Nanobody replacements at the surface of ribonuclease P protein component 2

The surface covered by this nanobody ran across helices, strands and loops of ribonuclease P protein component 2 from Candidatus Woesearchaeota, mixing hydrophobic side chains with charged ones. All structures and binding effects here were computed, and would need confirming by experiment.

Target sequence: MTHIKPLRPSLRERKRYVVFEVISRSGVRDVKAICKAIRAAFLEFAGRIGRAAASLHVMDKEFNEEKQRGIIRINHCFVDHLRASTTFIRKIGRTKVILKSVGVSGILKKARKRYFT

Starting nanobody: QVQLQESGGGLVQAGGSLRLSCAASGSISNIYAMDWDRQAPGKQRELVATINDEGIIYYADSVKGRFTISRDNAKNTVYLQMNSLKPEDTAVYYCNAALILGRRDLRFYWGQGTQVTVSS

Backbone model:
Amino acid sequence: MTHIKPLRPSLRERKRYVVFEVISRSGVRDVKAICKAIRAAFLEFAGRIGRAAASLHVMDKEFNEEKQRGIIRINHCFVDHLRASTTFIRKIGRTKVILKSVGVSGILKKARKRYFT
Amino acid sequence: QVQLQESGGGLVQAGGSLRLSCAASGSISNIYAMDWDRQAPGKQRELVATINDEGIIYYADSVKGRFTISRDNAKNTVYLQMNSLKPEDTAVYYCNAALILGRRDLRFYWGQGTQVTVSS
């Protein structure tokens, strides 16, 4: 009675790839500033413990300057938290922005194909 | 273009409640998000609450659990219910709308603001 199987890793640690678009009149090229703004907004919303549980990773090398789109990898349980926290972002550097969720995928290749081509 | 008219401000004792309203008119179909900001004397304007076109809501830490933003689509009106008010909530409260025109034409419109004064 003392041996209980843990939940499958795929059920507890399933990842989602959230594609976002930066809406602004001039476009934002400073990818590190975008990543910093997203991480800060999520930390403020979820706290330190929530950030650790969410496994938030802003994939800066996936940012497409032409489309103004990027990808965030996050635990599937925190997708809605991420969407909420990023709606609060209004500025990156001196540029007024809105971050808009474009789509979510469980597979990175599908996210790239669907939202970046 | 969008016109925004705030109302509902006033003087209230600490612990009290007020309900702010922001009526939107004009090109309202392009509104992506409606925000409440506030600016206290000598301080920078801060974003207090937002609701977007999908109904996603966010609050600043300083007001979580005390303030509630809501929307009445039939009246094109956004509300800010402010409970358990503190003297630190004293500010001019501004409604603003973020519009996305076409693909990337982001515009912001503000109302003239409504004063909220919380006495101890």

Numbering runs sequentially along each chain, with no antibody scheme applied. Every replacement was in the binder, and each candidate was built on and compared with the baseline, meaning the best design up to that point.

1. D35S replaced the binder's Asp35 in CDR1, which formed a salt bridge with target Arg90. Given this replacement, the model expected greatly diminished binding, and the baseline stayed. Ser35 only grazed Arg90, the binder shifted, and its Thr50 lost a hydrogen bond to the same arginine. Leaving that positive charge without these partners was probably costly in this setting.

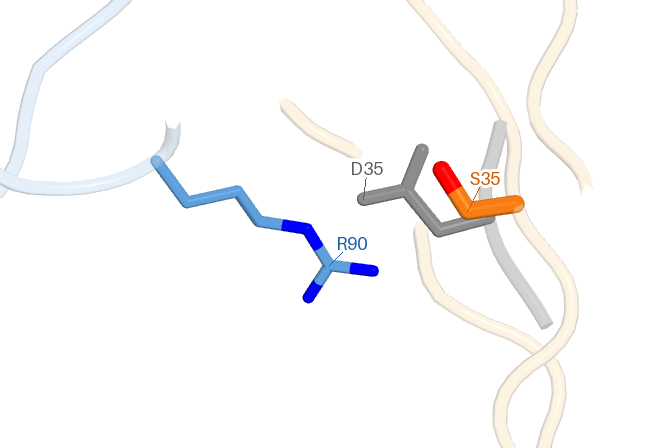
D35S beside target Arg90, with the old side chain gray, the new one orange and target residues blue, as in all the close-ups. Dashes in these pictures mark polar contacts in a single prediction; only those that persist from model to model count as bonds in the text.

2. The binder was changed by I56W and Y58I in CDR2 and L106F in CDR3. Ile56 had rested on target Ala84 and Thr87, Tyr58 on Phe45, Ser85 and Phe88, and Leu106 on Ile23, Val97 and Ile98. Severe impairment was predicted, so the candidate was dropped. No reliable binding arrangement emerged, and with three packing residues reshaped together, none could be singled out.

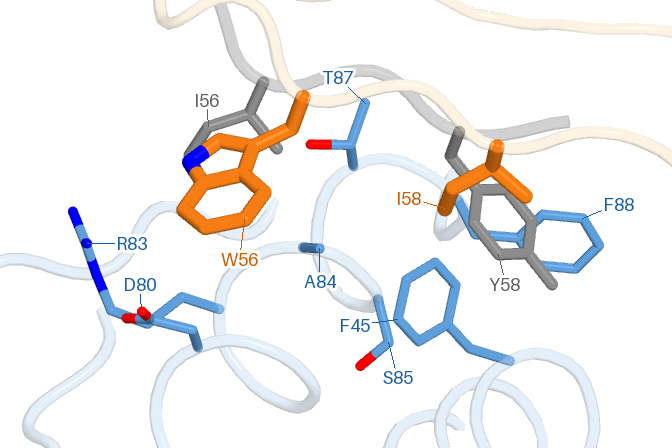
Y58I and I56W near target Phe45, Ala84, Thr87 and Phe88.

3. R104L replaced a CDR3 arginine that hydrogen-bonded to the backbone of target Glu66 and Lys67 and lay against Gln68. In predicted binding, this candidate was far inferior to the baseline, and the model could not place it with confidence. Leucine's side chain cannot donate hydrogen bonds, which may have left this part of the loop unanchored.

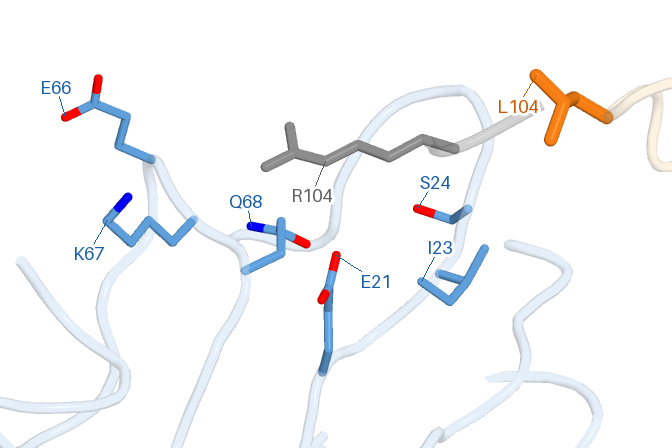
R104L laid onto the earlier design's pose, near target Glu66, Lys67 and Gln68.

4. T50Y replaced the CDR2 threonine that touched target Phe88 and hydrogen-bonded to Arg90. This candidate was a drop, expected to bind far worse. It had no dependable position on the target, plausibly because a tyrosine ring needed more room than the threonine site offered.

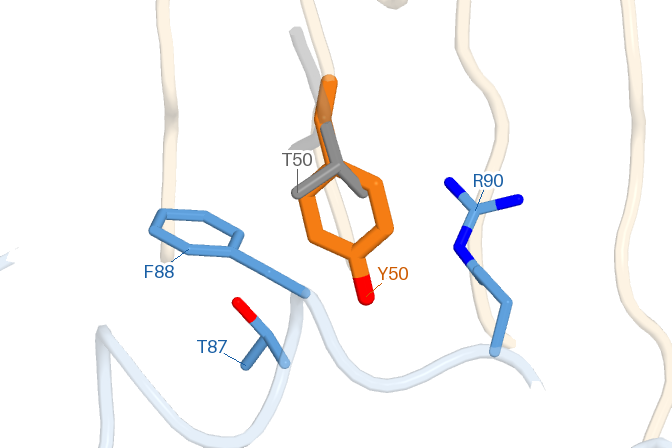
T50Y with target Thr87, Phe88 and Arg90.

5. I56V, R104K and D105R came together. They altered the CDR2 contact with target Ala84 and Thr87, the CDR3 hydrogen bonds to Glu66 and Lys67, and the salt bridge from binder Asp105 to target Arg25. Bearing these replacements, the binder was predicted to bind much less strongly and was set aside. Its placement was uncertain. Repulsion between the new arginine and Arg25 was a reasonable suspect, though it was not tested alone.

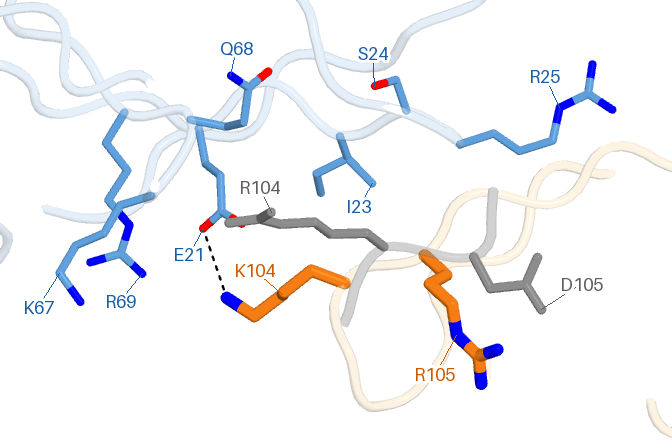
R104K and D105R near target Arg25, Lys67 and Gln68.

6. Y59R changed a CDR2 residue that just brushed target Phe88. With it came R104S, at the arginine reaching Glu66 and Lys67, and L106F, at the leucine on Ile23, Val97 and Ile98. The candidate was modelled to associate far less readily than the baseline. No trustworthy complex resulted. Losing Arg104 might have sufficed, as in candidate 3, but the effects could not be separated.

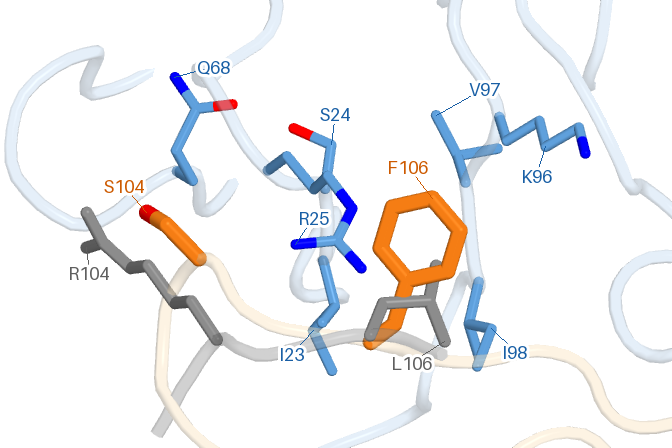
L106F and R104S near target Ile23, Gln68, Val97 and Ile98.

7. Y32F removed the hydroxyl from a CDR1 tyrosine lying against target Ile98 and Lys100. Given this replacement, the model expected diminished binding, so the baseline held. Phe32 kept the Ile98 contact but lost Lys100. A wholly nonpolar ring may have suited this lysine-bordered spot less well.

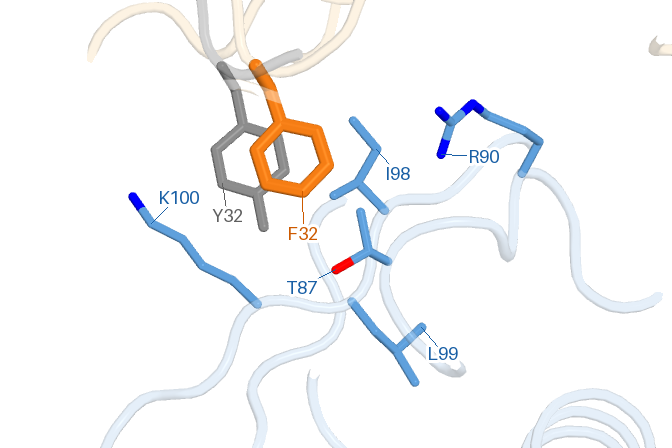
Y32F beside target Ile98 and Lys100.

8. The binder was changed by A33G in CDR1 and by I57V and Y59F in CDR2. The old residues had only skimmed target Arg90, Ala84 and Phe88, respectively. A large predicted impairment followed, and the candidate was discarded. The model found no convincing complex, which such faint contacts did not explain. Altered loop shape or flexibility was one possibility.

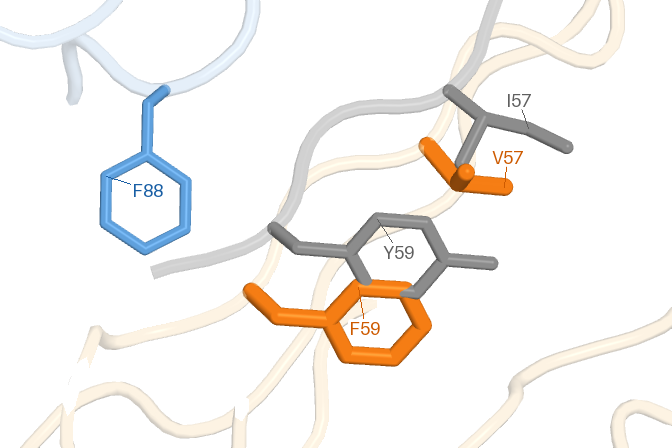
I57V and Y59F with target Phe88.

9. I57V, Y58V and L106F altered a faint contact with target Ala84, the tyrosine on Phe45, Ser85 and Phe88, and the leucine on Ile23, Val97 and Ile98. In predicted binding, the candidate fell far below the baseline. Val57 made no lasting contact, and Val58 touched Phe45, Ala84 and Phe88. Phe106 met Ile23, Ser24, Arg25 and Lys96, with a backbone hydrogen bond to Arg25, but left Val97 and Ile98. Binder Asp105 also lost its salt bridge, so the ring may have displaced CDR3, although its share of the damage was unknown.

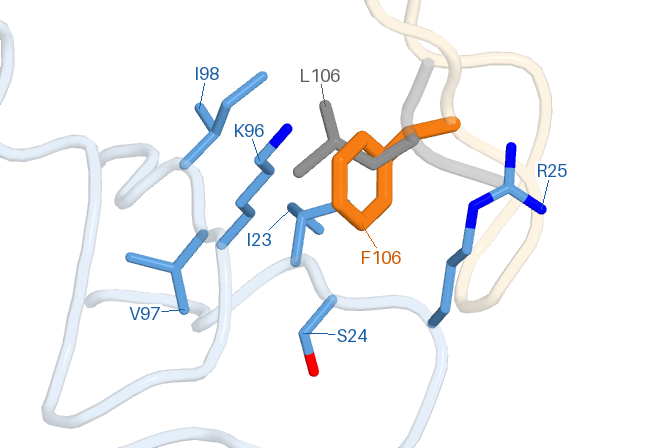
L106F among target Ile23, Arg25, Lys96, Val97 and Ile98.

10. Y32H and Y58K replaced the tyrosines on target Ile98 and Lys100 and on Phe45, Ser85 and Phe88, while L99V changed a CDR3 residue with no persistent target contact. This candidate was a keeper, predicted to bind better, and all three replacements entered the baseline. His32 retained both contacts, Val99 still had none, and binder Leu106 picked up target Ser24. Lys58 kept the tyrosine's partners and added Ala84. Its long chain may have fitted well near the acidic target Glu44, but no single replacement could take the credit.

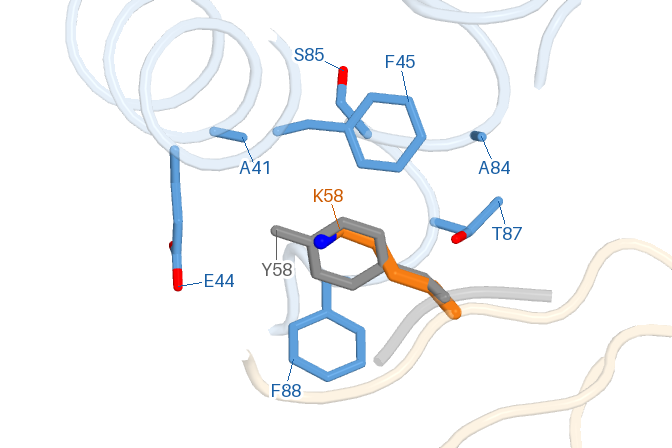
Y58K near target Glu44, Phe45, Ala84, Ser85 and Phe88.

11. I56Y, R103A and L106I were combined. Binder Ile56 had touched target Ala84 and Thr87, and Leu106 had touched Ile23, Ser24, Val97 and Ile98. Arg103 in CDR3 had a salt bridge to target Glu21, though it sat near the like-charged Arg69. Bearing these replacements, the binder was expected to bind less strongly and was not kept. Tyr56 hydrogen-bonded to Arg83, Ile106 traded Ser24 for Lys96, and binder Lys58 gained a salt bridge to Glu44. However, the Glu21 bridge disappeared, binder Leu47 left target Phe88 and Arg90, and His32 left Lys100. The losses apparently outweighed the gains.

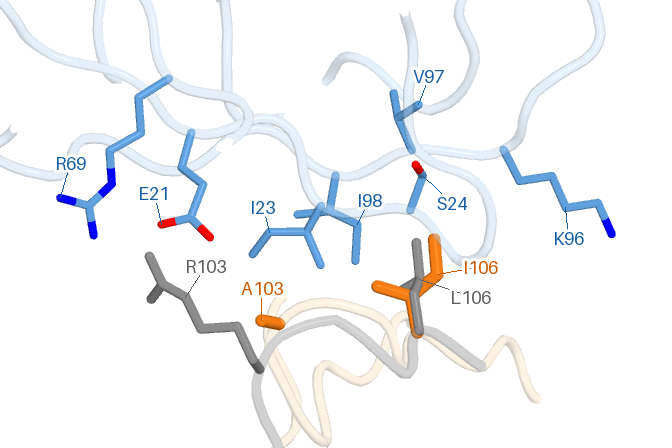
L106I and R103A near target Glu21, Ile23, Arg69, Val97 and Ile98.

12. I56A shortened the CDR2 isoleucine resting on target Ala84 and Thr87. This candidate was modelled to associate much less readily, leaving the baseline in place. Ala56 no longer held any contact, binder Leu47 lost target Arg90, and binder Ala98 lost target Ile98. A methyl group was probably too short to reach the helix and steady the binder.

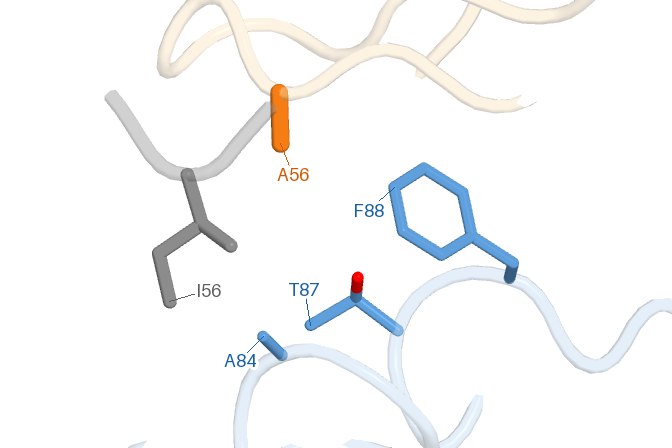
I56A near target Ala84, Thr87 and Phe88.

13. I57T put a polar side chain at a CDR2 position that had no consistent target contact in this baseline. Given the replacement, the model expected weaker binding, and it was not carried forward. Thr57 stayed off the target too, while binder Leu47 lost its contact with Arg90. The effect was presumably indirect, as the local contacts offered no explanation.

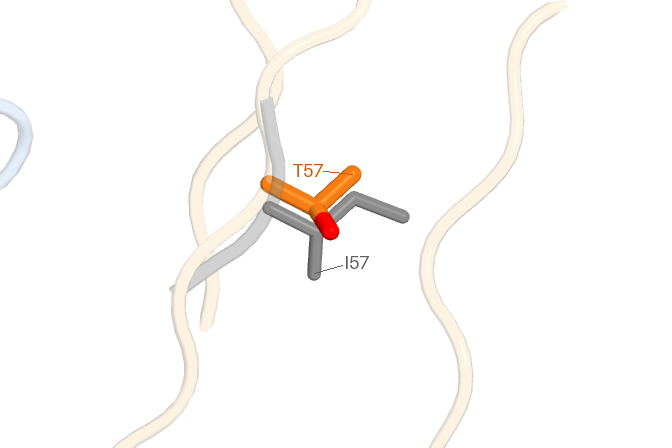
I57T, with no target residue close enough to be drawn.

14. The binder was changed by K58R, at the CDR2 lysine lying over target Phe45, Ala84, Ser85 and Phe88. What followed was a predicted enhancement, making this the baseline. Arg58 stayed on Phe45, Ser85 and Phe88 while forming a salt bridge with Glu44 and a hydrogen bond to the Ser85 backbone. Binder Thr50 also gained contact with target Thr87. Arginine's broad guanidinium group likely served both polar partners while its chain preserved the packing.

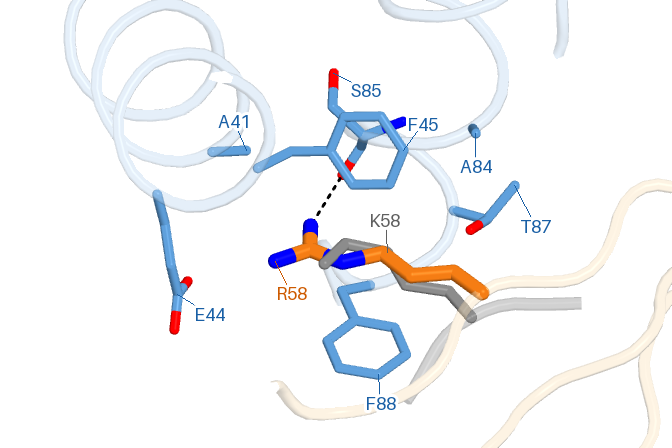
K58R with target Glu44, Phe45, Ser85 and Phe88.

15. D35S was tried on this baseline, where binder Asp35 still formed its salt bridge with target Arg90. In predicted binding, the candidate was superior and became the baseline. As before, Ser35 hardly reached Arg90 and Thr50 lost its hydrogen bond, but this time the binder's framework Asp37 took over the salt bridge. Binder Arg58 gained target Ala84, Ile56 lost Thr87, and Arg104 made a backbone-to-backbone hydrogen bond with target Arg25. The contrast with candidate 1 suggested that Asp35 was dispensable when another acid could pair with Arg90.

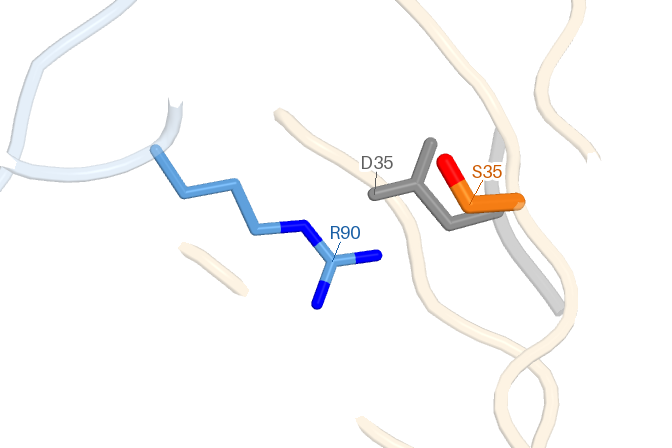
D35S beside target Arg90.

16. H32N replaced the CDR1 histidine, by now only lightly touching target Ile98 and Lys100. The prediction was essentially no gain and no loss, so His32 stayed. Asn32 settled against Ile98 and binder Ser35 hydrogen-bonded to target Arg90, but the backbone bond from Arg104 to target Arg25 was lost. These changes may have cancelled out.

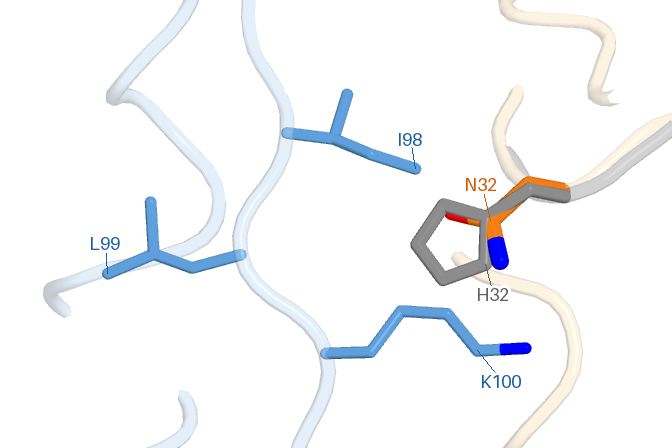
H32N near target Ile98 and Lys100.

17. H32V put a small branched side chain at the same site, where histidine skimmed target Ile98 and Lys100. Bearing this replacement, the binder was expected to bind with roughly unchanged strength, and the baseline stood. Val32 just brushed Lys100, and binder Arg104 again lost its backbone bond. Position 32 seemed to contribute little in this arrangement.

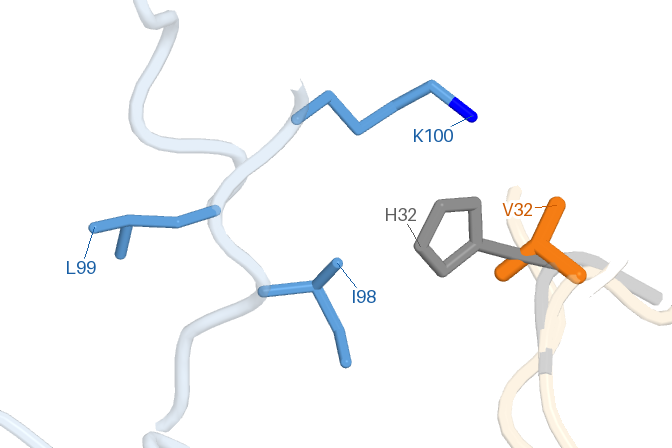
H32V near target Ile98 and Lys100.

18. N96T, R103S and R104Y were all in CDR3. Asn96 and Arg103 had marginal contacts with target Arg90 and Ile23, respectively, and Arg104 had its backbone bond to Arg25. The candidate was modelled to associate far less readily and was dropped. All three new residues merely grazed the target, the backbone bond was gone, and binder Thr50 lost target Thr87. Candidates 16 and 17 had shed that bond at little cost, so losing two arginines or reshaping the loop may have mattered more.

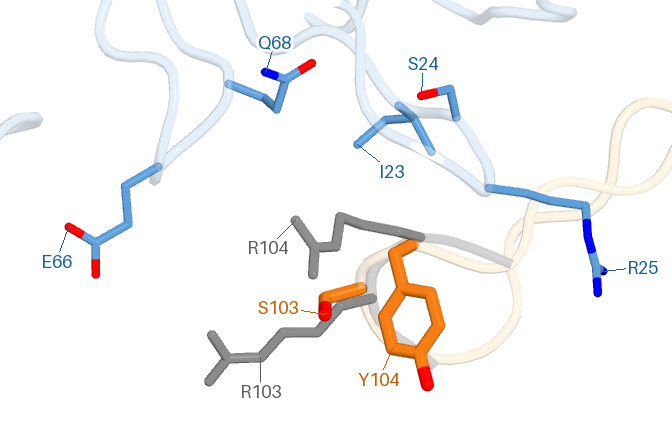
R104Y and R103S near target Ile23, Ser24, Arg25 and Glu66.

The best design overall was candidate 15, carrying Y32H, D35S, Y58R and L99V. It had a confidently modelled interface and was predicted to bind far better than the starting nanobody.

Final nanobody: QVQLQESGGGLVQAGGSLRLSCAASGSISNIHAMSWDRQAPGKQRELVATINDEGIIRYADSVKGRFTISRDNAKNTVYLQMNSLKPEDTAVYYCNAAVILGRRDLRFYWGQGTQVTVSS

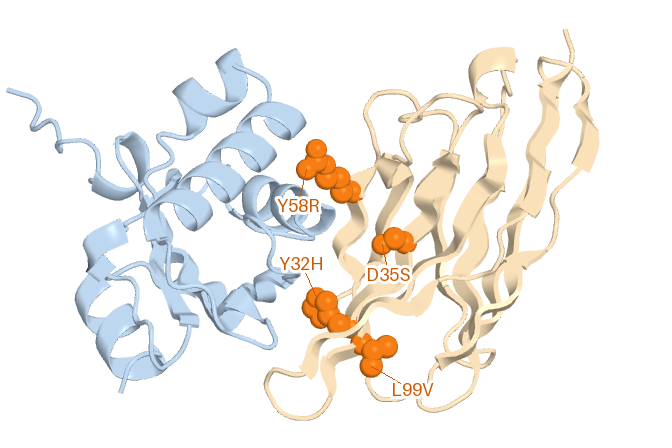
The whole final complex, with the target pale blue, the binder pale orange and side chains differing from the start as orange spheres.

For this target, the predictions favored hydrophobic packing bordered by matched charges. On the helical side, arginine at binder position 58 covered target Phe45 and Phe88 while pairing with Glu44. Isoleucine at 56 reached target Arg83 and Ala84, and Leu47 and the compact Thr50 sat against target Phe88. Target Arg90 appeared to need an acidic partner, finally supplied by binder Asp37.

In CDR3, the favored design laid the nonpolar Ala98, Ile100, Leu106 and Phe108 over the patch around target Ile23, Val97 and Ile98, with Asp105 paired to target Arg25. Binder position 32 tolerated histidine, asparagine or valine in the final setting.

The predictions argued against tyrosine at 50, alanine at 56, threonine at 57 and, in the starting design, phenylalanine at 32. Every candidate that replaced Arg104 or Leu106 also fared worse, although only R104L was tested alone. Serine at 35 was favored only where Asp37 took over the pairing with target Arg90.